# Side-chain swaps in a nanobody against a YolD-like protein

Target, a YolD-like protein: MEEKTVSPIKKLTKLVTHTSYQLFDSFVNDTEKIAENVRLQRKFILELQKAATQHSLVILQVRANHKSNKYETLSGWVATKTIEKEVVMIRLRNQGQQLRMIPIEQIERITSLSPAGTQERLSK

Starting nanobody, numbered sequentially along the chain: QVQLQESGGGLVQPGGSLRLSCAASGDTEGIISVGWYRQSPGKQRELVATITVLGNTEHVYSVKGRFTISRENAKNAWYLQMNSLKPEDTGVYYCHASLVFQGSSWGQGTQVTVSS

A model of the two together, with the target as the first chain:
């Protein structure tokens, strides 16, 4: 889904007040949003790598798809040491230890619990 | 939305044993801890024992050595094994689940009566 699919009302407002300046502002705001999203994904990846190293249980809130307001809760362990760009493999705790591939962009919240009892929480 | 159902209560003589069960249904993956609480007549509900999703347990002093909380492997069921029961253990026993992202749930309770 795209951020550049701007509502007709927002587009008209930009044309009425400051045509050239408003187009520049929209571009800057889109760039800042992309940078924010990259930062958030990097935090999730780092926490998942840490959880893999510490053998922590991860409990994830995952969006069914990038547009949905429906969420699913999953728990398990990170199955690989190396997290490939954009996806993580989770060995599920309660489903015969099946592996599940989860796109990082669909993760909304992470809670990790180390075997020593330390807890880390991350949210978008 | 997690539903909890307790079972296993009843009437038992002092020194006897009971095993309480708590079964969870619904969206159970977010359960981070389960606890057993009890309420004697005229008293407030009090904690008895807890177990975390990682298996760590804690028991209140008055039941240590007599009660054991445990979890069924790979299932959404928890137990309270109660040995060496005393009349002061009489009450309604409730299962409580804490959810990692928000909320909690209580069962409806099961009666335990320790009497001669």
């Amino acid at each position: 889904m795209e951020e550049k699919t701007v509502s007709p009302i927002k587009k008209l407002t930009k044309l009425v007040t400051h045509t050239s300046y408003q187009l520049f502002d929209s571009f800057v705001n889109d760039t800042e949003k992309i940078a924010e999203n990259v930062r958030l994904q990097r935090k999730f990846i780092l926490e998942l790598q840490k959880a893999a190293t510490q053998h922590s249980l991860v409990i994830l809130q995952v969006r069914a798809n990038h547009k949905s307001n429906k969420y699913e809760t999953l728990s398990g362990w990170v199955a690989t040491k190396t997290i490939e760009k954009e996806v993580v493999m989770i060995r599920l705790r309660n489903q015969g230890q099946q592996l599940r591939m989860i796109p990082i962009e669909q993760i909304e919240r992470i809670t990790s619990l180390s075997p020593a009892g330390t807890q880390e929480r991350l949210s978008k | 939305q997690v539903q909890l159902q307790e079972s296993g209560g009843g009437l038992v003589q002092p020194g006897g044993s009971l095993r309480l069960s708590c079964a969870a249904s619904g969206d159970t993956e977010g359960i981070i801890s389960v606890g057993w609480y009890r309420q004697s007549p005229g008293k407030q509900r009090e904690l008895v024992a807890t177990i975390t999703v990682l298996g760590n347990t804690e028991h209140v002093y008055s039941v240590k050595g007599r009660f054991t909380i445990s979890r069924e492997n790979a299932k959404n069921a928890w137990y309270l094994q109660m040995n060496s029961l005393k009349p002061e253990d009489t009450g309604v026993y409730y299962c409580h689940a804490s959810l990692v992202f928000q909320g909690s749930s209580w069962g409806q309770g099961t009666q335990v009566t320790v009497s001669s």

All structures and binding effects described here, however plausible, were computed rather than measured.

## Proline at 32

The first variant put proline in place of the binder's Ile32, a CDR1 residue that rested against target Leu113. It behaved as a severely compromised binder in the predictions. No reliable pose emerged, perhaps because proline restricts the backbone and removes its hydrogen-bond donor.

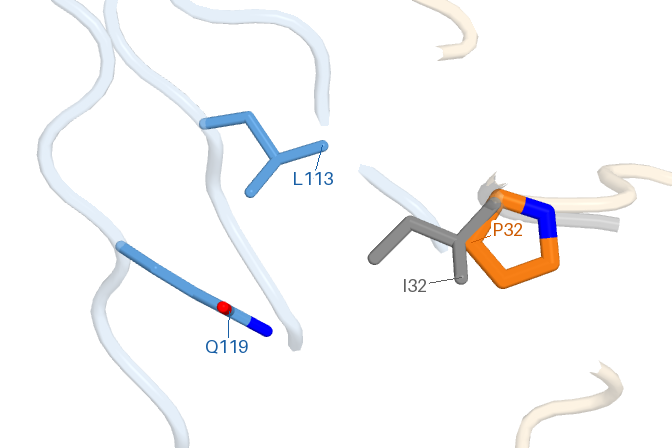
Proline in place of Ile32, overlaid on the earlier pose near target Leu113 and Gln119, with the old side chain gray, the new orange and target residues blue. The close-ups each come from a single predicted structure, whose polar contacts are dashed; only those that persist from model to model count as bonds in the text.

## Isoleucine at 28

Isoleucine went in place of CDR1's Thr28, which had no lasting contact with the target. The predicted effect was negligible. Isoleucine found no partner either, and although binder Ile32 lost touch with target Leu113, the starting sequence remained the best design so far.

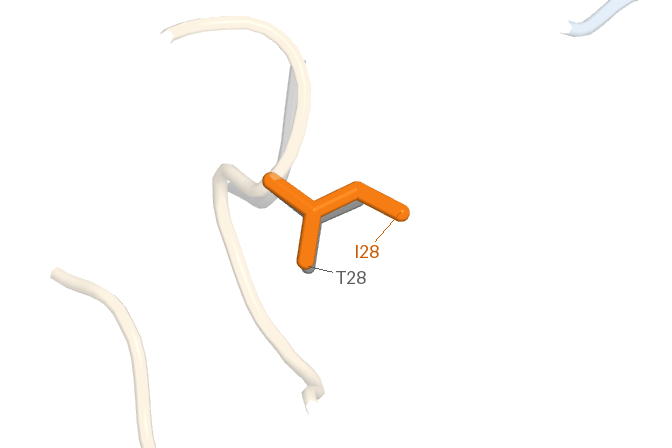
Isoleucine in place of Thr28, with no target residue near enough to draw.

## Histidine at 29, glutamate at 30, serine at 54

This variant had histidine in place of Glu29, glutamate in place of Gly30 and serine in place of Leu54. Glu29 had lain against target Thr73 and Asn94, hydrogen-bonded to Ser75 and Asn94, and formed a salt bridge with Arg93. Gly30 had grazed target Thr73, while CDR2's Leu54 had covered Leu57 and Leu113.

In silico, the set looked like a major downgrade, with no dependable pose. Removing a polar anchor and a hydrophobic contact together may have been too costly.

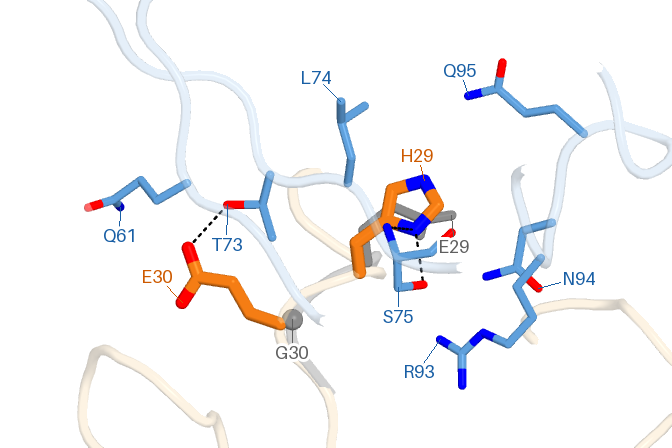
Histidine and glutamate in place of Glu29 and Gly30, near target Thr73, Ser75, Arg93 and Asn94.

## Glutamate at 27

Glutamate was tried in place of CDR1's Asp27, which only brushed target Thr73. The binder was predicted to hold the target with essentially unchanged strength. The longer acid made no persistent contact, suggesting a peripheral position, and was not kept.

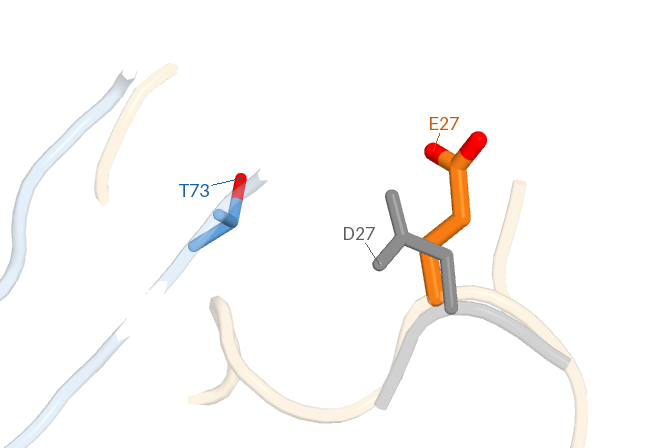
Glutamate in place of Asp27, near target Thr73.

## Tyrosine at 53

Tyrosine went in place of Val53, a CDR2 residue touching target Leu57. The variant was modelled as a weaker binder. Its placement was uncertain, though the bulky ring may have been hard to accommodate.

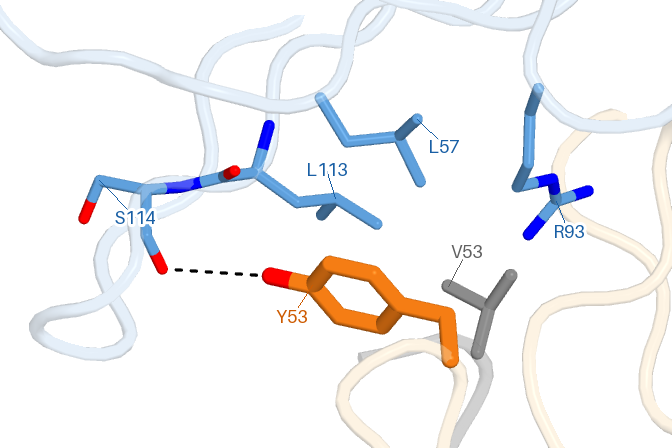
Tyrosine in place of Val53, near target Leu57, Arg93 and Leu113.

## Aspartate at 29, alanine at 30, glutamate at 53

Here the binder carried aspartate in place of Glu29, alanine in place of Gly30 and glutamate in place of Val53. The old residues had met, respectively, the target's Ser75–Arg93–Asn94 patch, the edge of Thr73, and Leu57. The combination was computed to be unfavorable. Without a trustworthy pose, no single swap could be blamed.

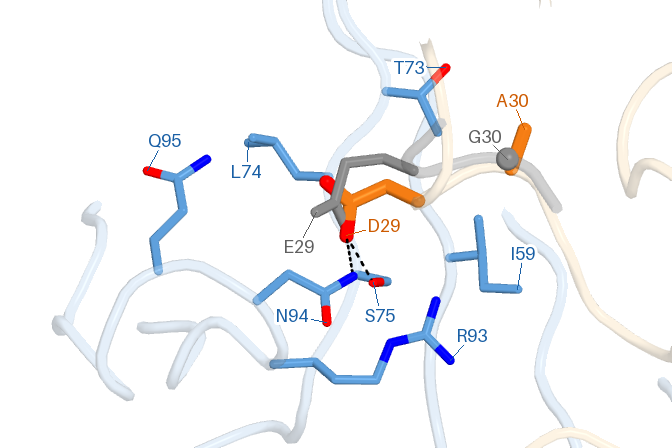
Aspartate and alanine in place of Glu29 and Gly30, near target Thr73, Ser75 and Arg93.

## Isoleucine at 28, aspartate at 29, glutamate at 53

The next variant combined isoleucine in place of Thr28, aspartate in place of Glu29 and glutamate in place of Val53. Thr28 had lacked a partner, Glu29 had paired with target Arg93, and Val53 had touched Leu57. In silico this looked like an upgrade, and it became the best design so far.

Ile28 now leaned on target Asn94. Asp29 kept the hydrogen bonds to Ser75 and Asn94, lay along Thr73 to Ser75, and bonded to Arg93 through its own backbone, while Glu53 took over the salt bridge. Binder Ile32 also reached target Ile59 and Gln119. The two acids seemingly shared Glu29's former work. Both had been in the preceding variant too, so their benefit apparently depended on keeping Gly30, adding Ile28, or both.

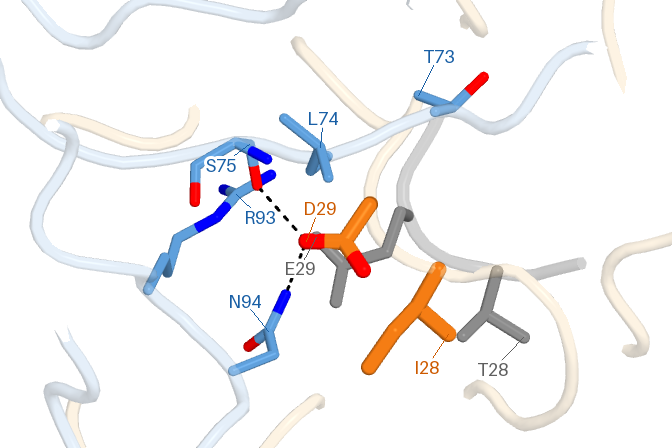
Aspartate and isoleucine in place of Glu29 and Thr28, near target Ser75, Arg93 and Asn94.

## Phenylalanine at 54

Phenylalanine went in place of the binder's Leu54, which by then touched target Leu57, Leu113, Ser114 and Pro115. Binding was predicted to weaken. The ring missed Leu57, binder Ile32 lost Ile59 and Gln119, and binder Asn56 lost a hydrogen bond to the Pro115 backbone. The extra bulk probably nudged its neighbors aside.

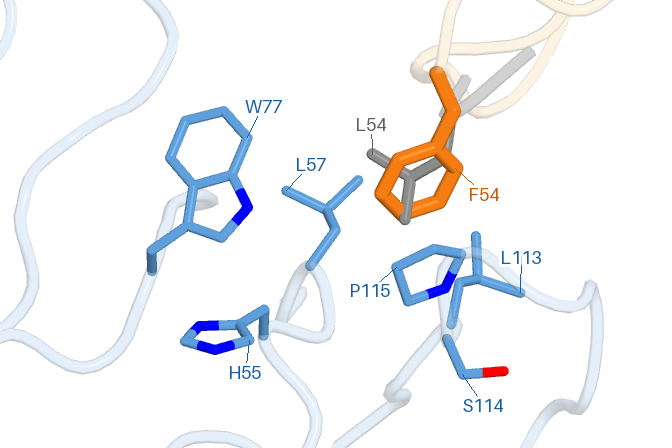
Phenylalanine in place of Leu54, near target Leu57, Leu113 and Pro115.

## Alanine at 100

Alanine was put in place of CDR3's Val100, which sat on target Ile59 and Thr111. The variant behaved as an improved binder in the model and was carried forward. Alanine kept both contacts, its backbone hydrogen-bonded to target Thr111 and Arg121, and binder Phe101 traded Thr73 for Ile110. The smaller side chain probably let the loop settle closer, although Asp29 lost its bond to the target's Ser75 backbone.

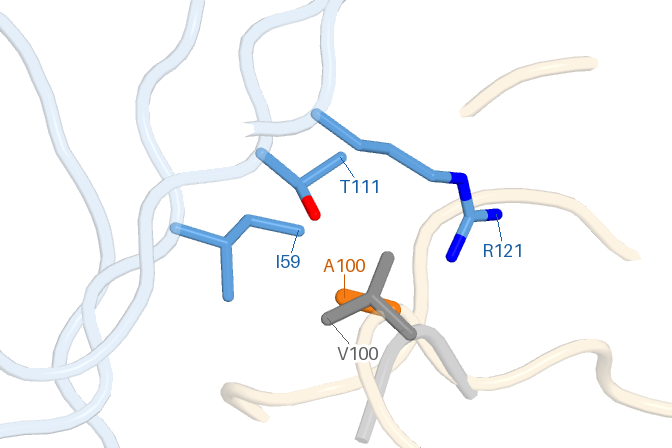
Alanine in place of Val100, near target Ile59, Thr111 and Arg121.

## Valine at 54

Valine went in place of Leu54, again at the target's Leu57, Leu113, Ser114 and Pro115. The predicted effect was favorable, making this the best design so far. Valine retained all but Ser114, and binder Asp29 regained its bond to the Ser75 backbone. Together with the phenylalanine result, this suggested a patch suited to a compact hydrophobic group.

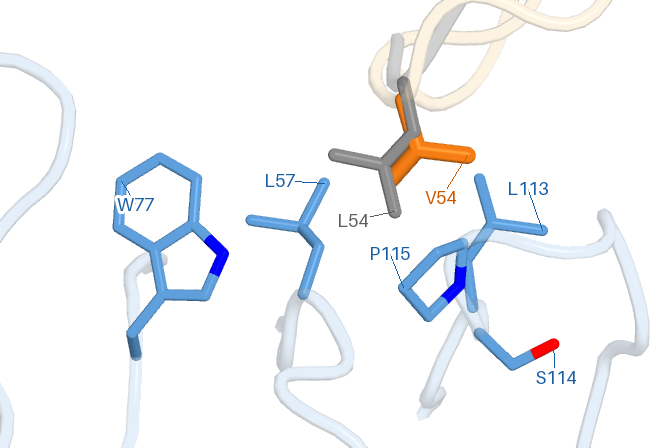
Valine in place of Leu54, near target Leu57, Leu113 and Pro115.

## Valine at 32, isoleucine at 54, lysine at 56

This variant had valine in place of Ile32, isoleucine in place of Val54 and lysine in place of Asn56. Ile32 had touched target Ile59, Leu113 and Gln119, and Val54 had touched Leu57, Leu113 and Pro115. CDR2's Asn56 had hydrogen-bonded to the target backbone at Pro115 and Gly117.

The computed result was a downgrade. Val32 only skimmed its partners, Ile54 added Ser114, and Lys56 bonded to the Ala116 backbone instead. Looser packing and altered hydrogen bonding may both have contributed.

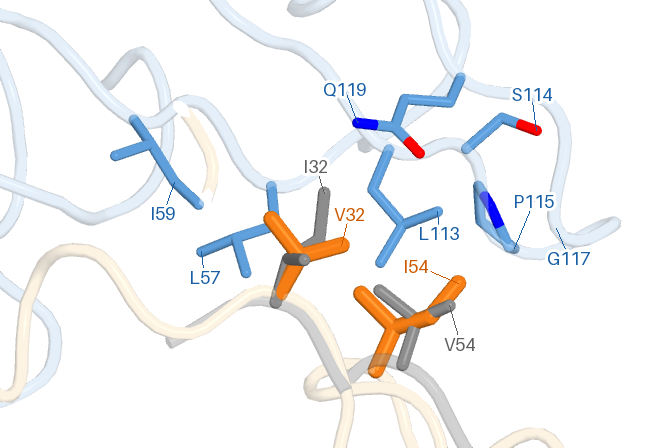
Isoleucine and valine in place of Val54 and Ile32, near target Leu57, Ile59 and Leu113.

## Serine at 100

Serine was tried in place of the binder's Ala100, which lay on target Ile59 and Thr111. The binder was expected to bind far less strongly. It adopted a different pose, with Ser100 touching target Ala64 and hydrogen-bonding to its backbone. A hydroxyl was probably ill suited to the nonpolar contact with Ile59.

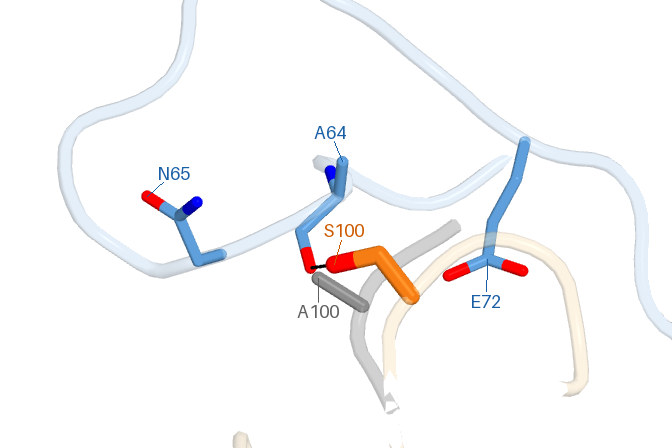
Serine in place of Ala100, with the old binder overlaid on the new pose, near target Ala64, Asn65 and Glu72.

## Glutamate at 54, glutamine at 56, leucine at 101

The swaps were glutamate in place of Val54, glutamine in place of Asn56 and leucine in place of Phe101. Val54 and Asn56 had flanked target Pro115, while CDR3's Phe101 had spanned target Ile59, Leu60, Gln61, Arg109 and Ile110. The variant was modelled as a badly compromised binder, lacking a credible pose. A charge among leucines and the missing ring were both plausible causes.

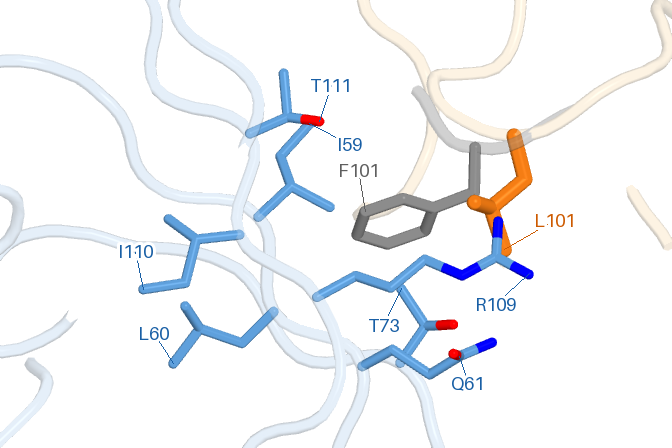
Leucine in place of Phe101, overlaid on the earlier pose near target Ile59, Gln61 and Arg109.

## Glutamate at 28, serine at 52, leucine at 101

This variant put glutamate in place of Ile28, serine in place of CDR2's Thr52 and leucine in place of Phe101. Ile28 had rested on target Asn94, Thr52 had grazed Leu113, and Phe101 had covered the surface around Ile59 and Arg109. The prediction was strongly unfavorable, with no settled pose. The recurring leucine was suspect but had not been tested alone.

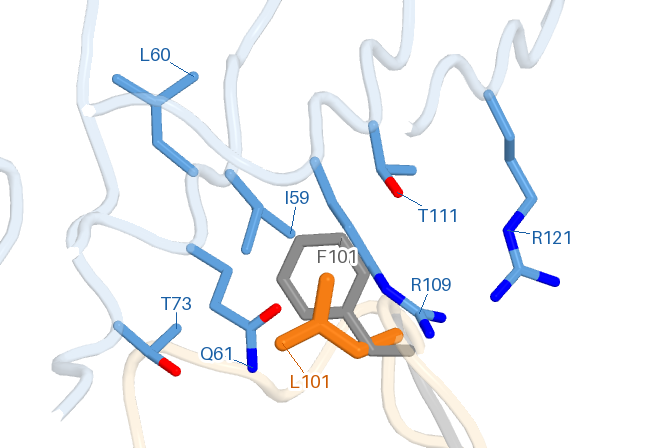
Leucine in place of Phe101, near target Ile59, Gln61 and Arg109.

## Methionine at 52, leucine at 100, isoleucine at 101

Methionine went in place of Thr52, leucine in place of Ala100 and isoleucine in place of Phe101. Thr52 had brushed target Leu113, while the CDR3 pair had shared Ile59 and reached Thr111 and Arg109. In silico the set looked like a steep downgrade, and no convincing pose formed. Crowding at 100 or losing the ring at 101 could have been responsible.

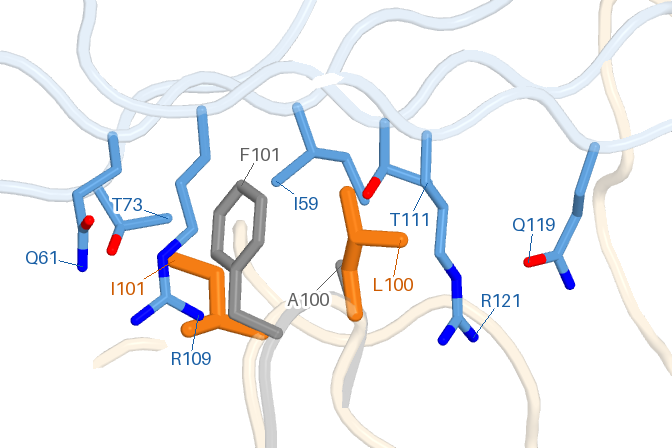
Isoleucine and leucine in place of Phe101 and Ala100, overlaid on the earlier pose near target Ile59, Arg109 and Thr111.

## Methionine at 101

Methionine alone went in place of the binder's Phe101, which had touched target Ile59 to Gln61, Arg109 and Ile110. Predicted binding fell sharply. Methionine retained only Gln61 and Arg109, the pose shifted, and CDR1 lost hydrogen bonds to target Ser75 and Arg93. A flexible chain apparently could not replace the broad, rigid ring.

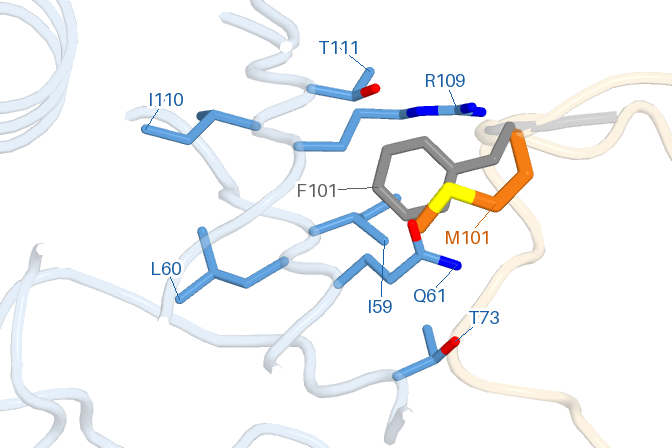
Methionine in place of Phe101, near target Ile59, Gln61 and Arg109.

## What the target wants from a binder

The best design overall carried Ile28, Asp29, Glu53, Val54 and Ala100. It had a confidently modelled interface and was predicted to bind far better than the start.

Final sequence: QVQLQESGGGLVQPGGSLRLSCAASGDIDGIISVGWYRQSPGKQRELVATITEVGNTEHVYSVKGRFTISRENAKNAWYLQMNSLKPEDTGVYYCHASLAFQGSSWGQGTQVTVSS

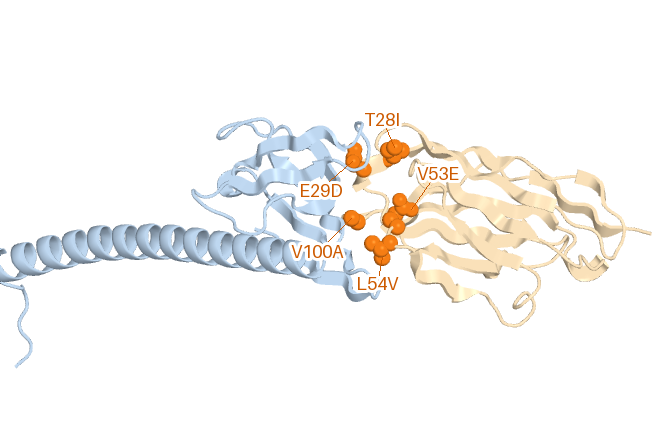
The final complex, with the target pale blue, the binder pale orange and side chains differing from the start as orange spheres.

The predictions favored nonpolar side chains of well-matched size along the target's strands: phenylalanine at binder position 101 over Ile59 and Arg109, alanine at 100 against Ile59 and Thr111, isoleucine at 32 between Ile59 and Leu113, and valine at 54 on Leu57, Leu113 and Pro115.

At the polar patch, they favored Asp29 bonding to target Ser75 and Asn94 and Glu53 pairing with Arg93, but only as a set with Ile28 and with Gly30 retained. Binder Asn56 held the target backbone near Pro115, while position 27 seemed to matter little.

They argued against proline at 32, aromatic bulk at 53 or 54, a hydroxyl at 100 and giving up the ring at 101.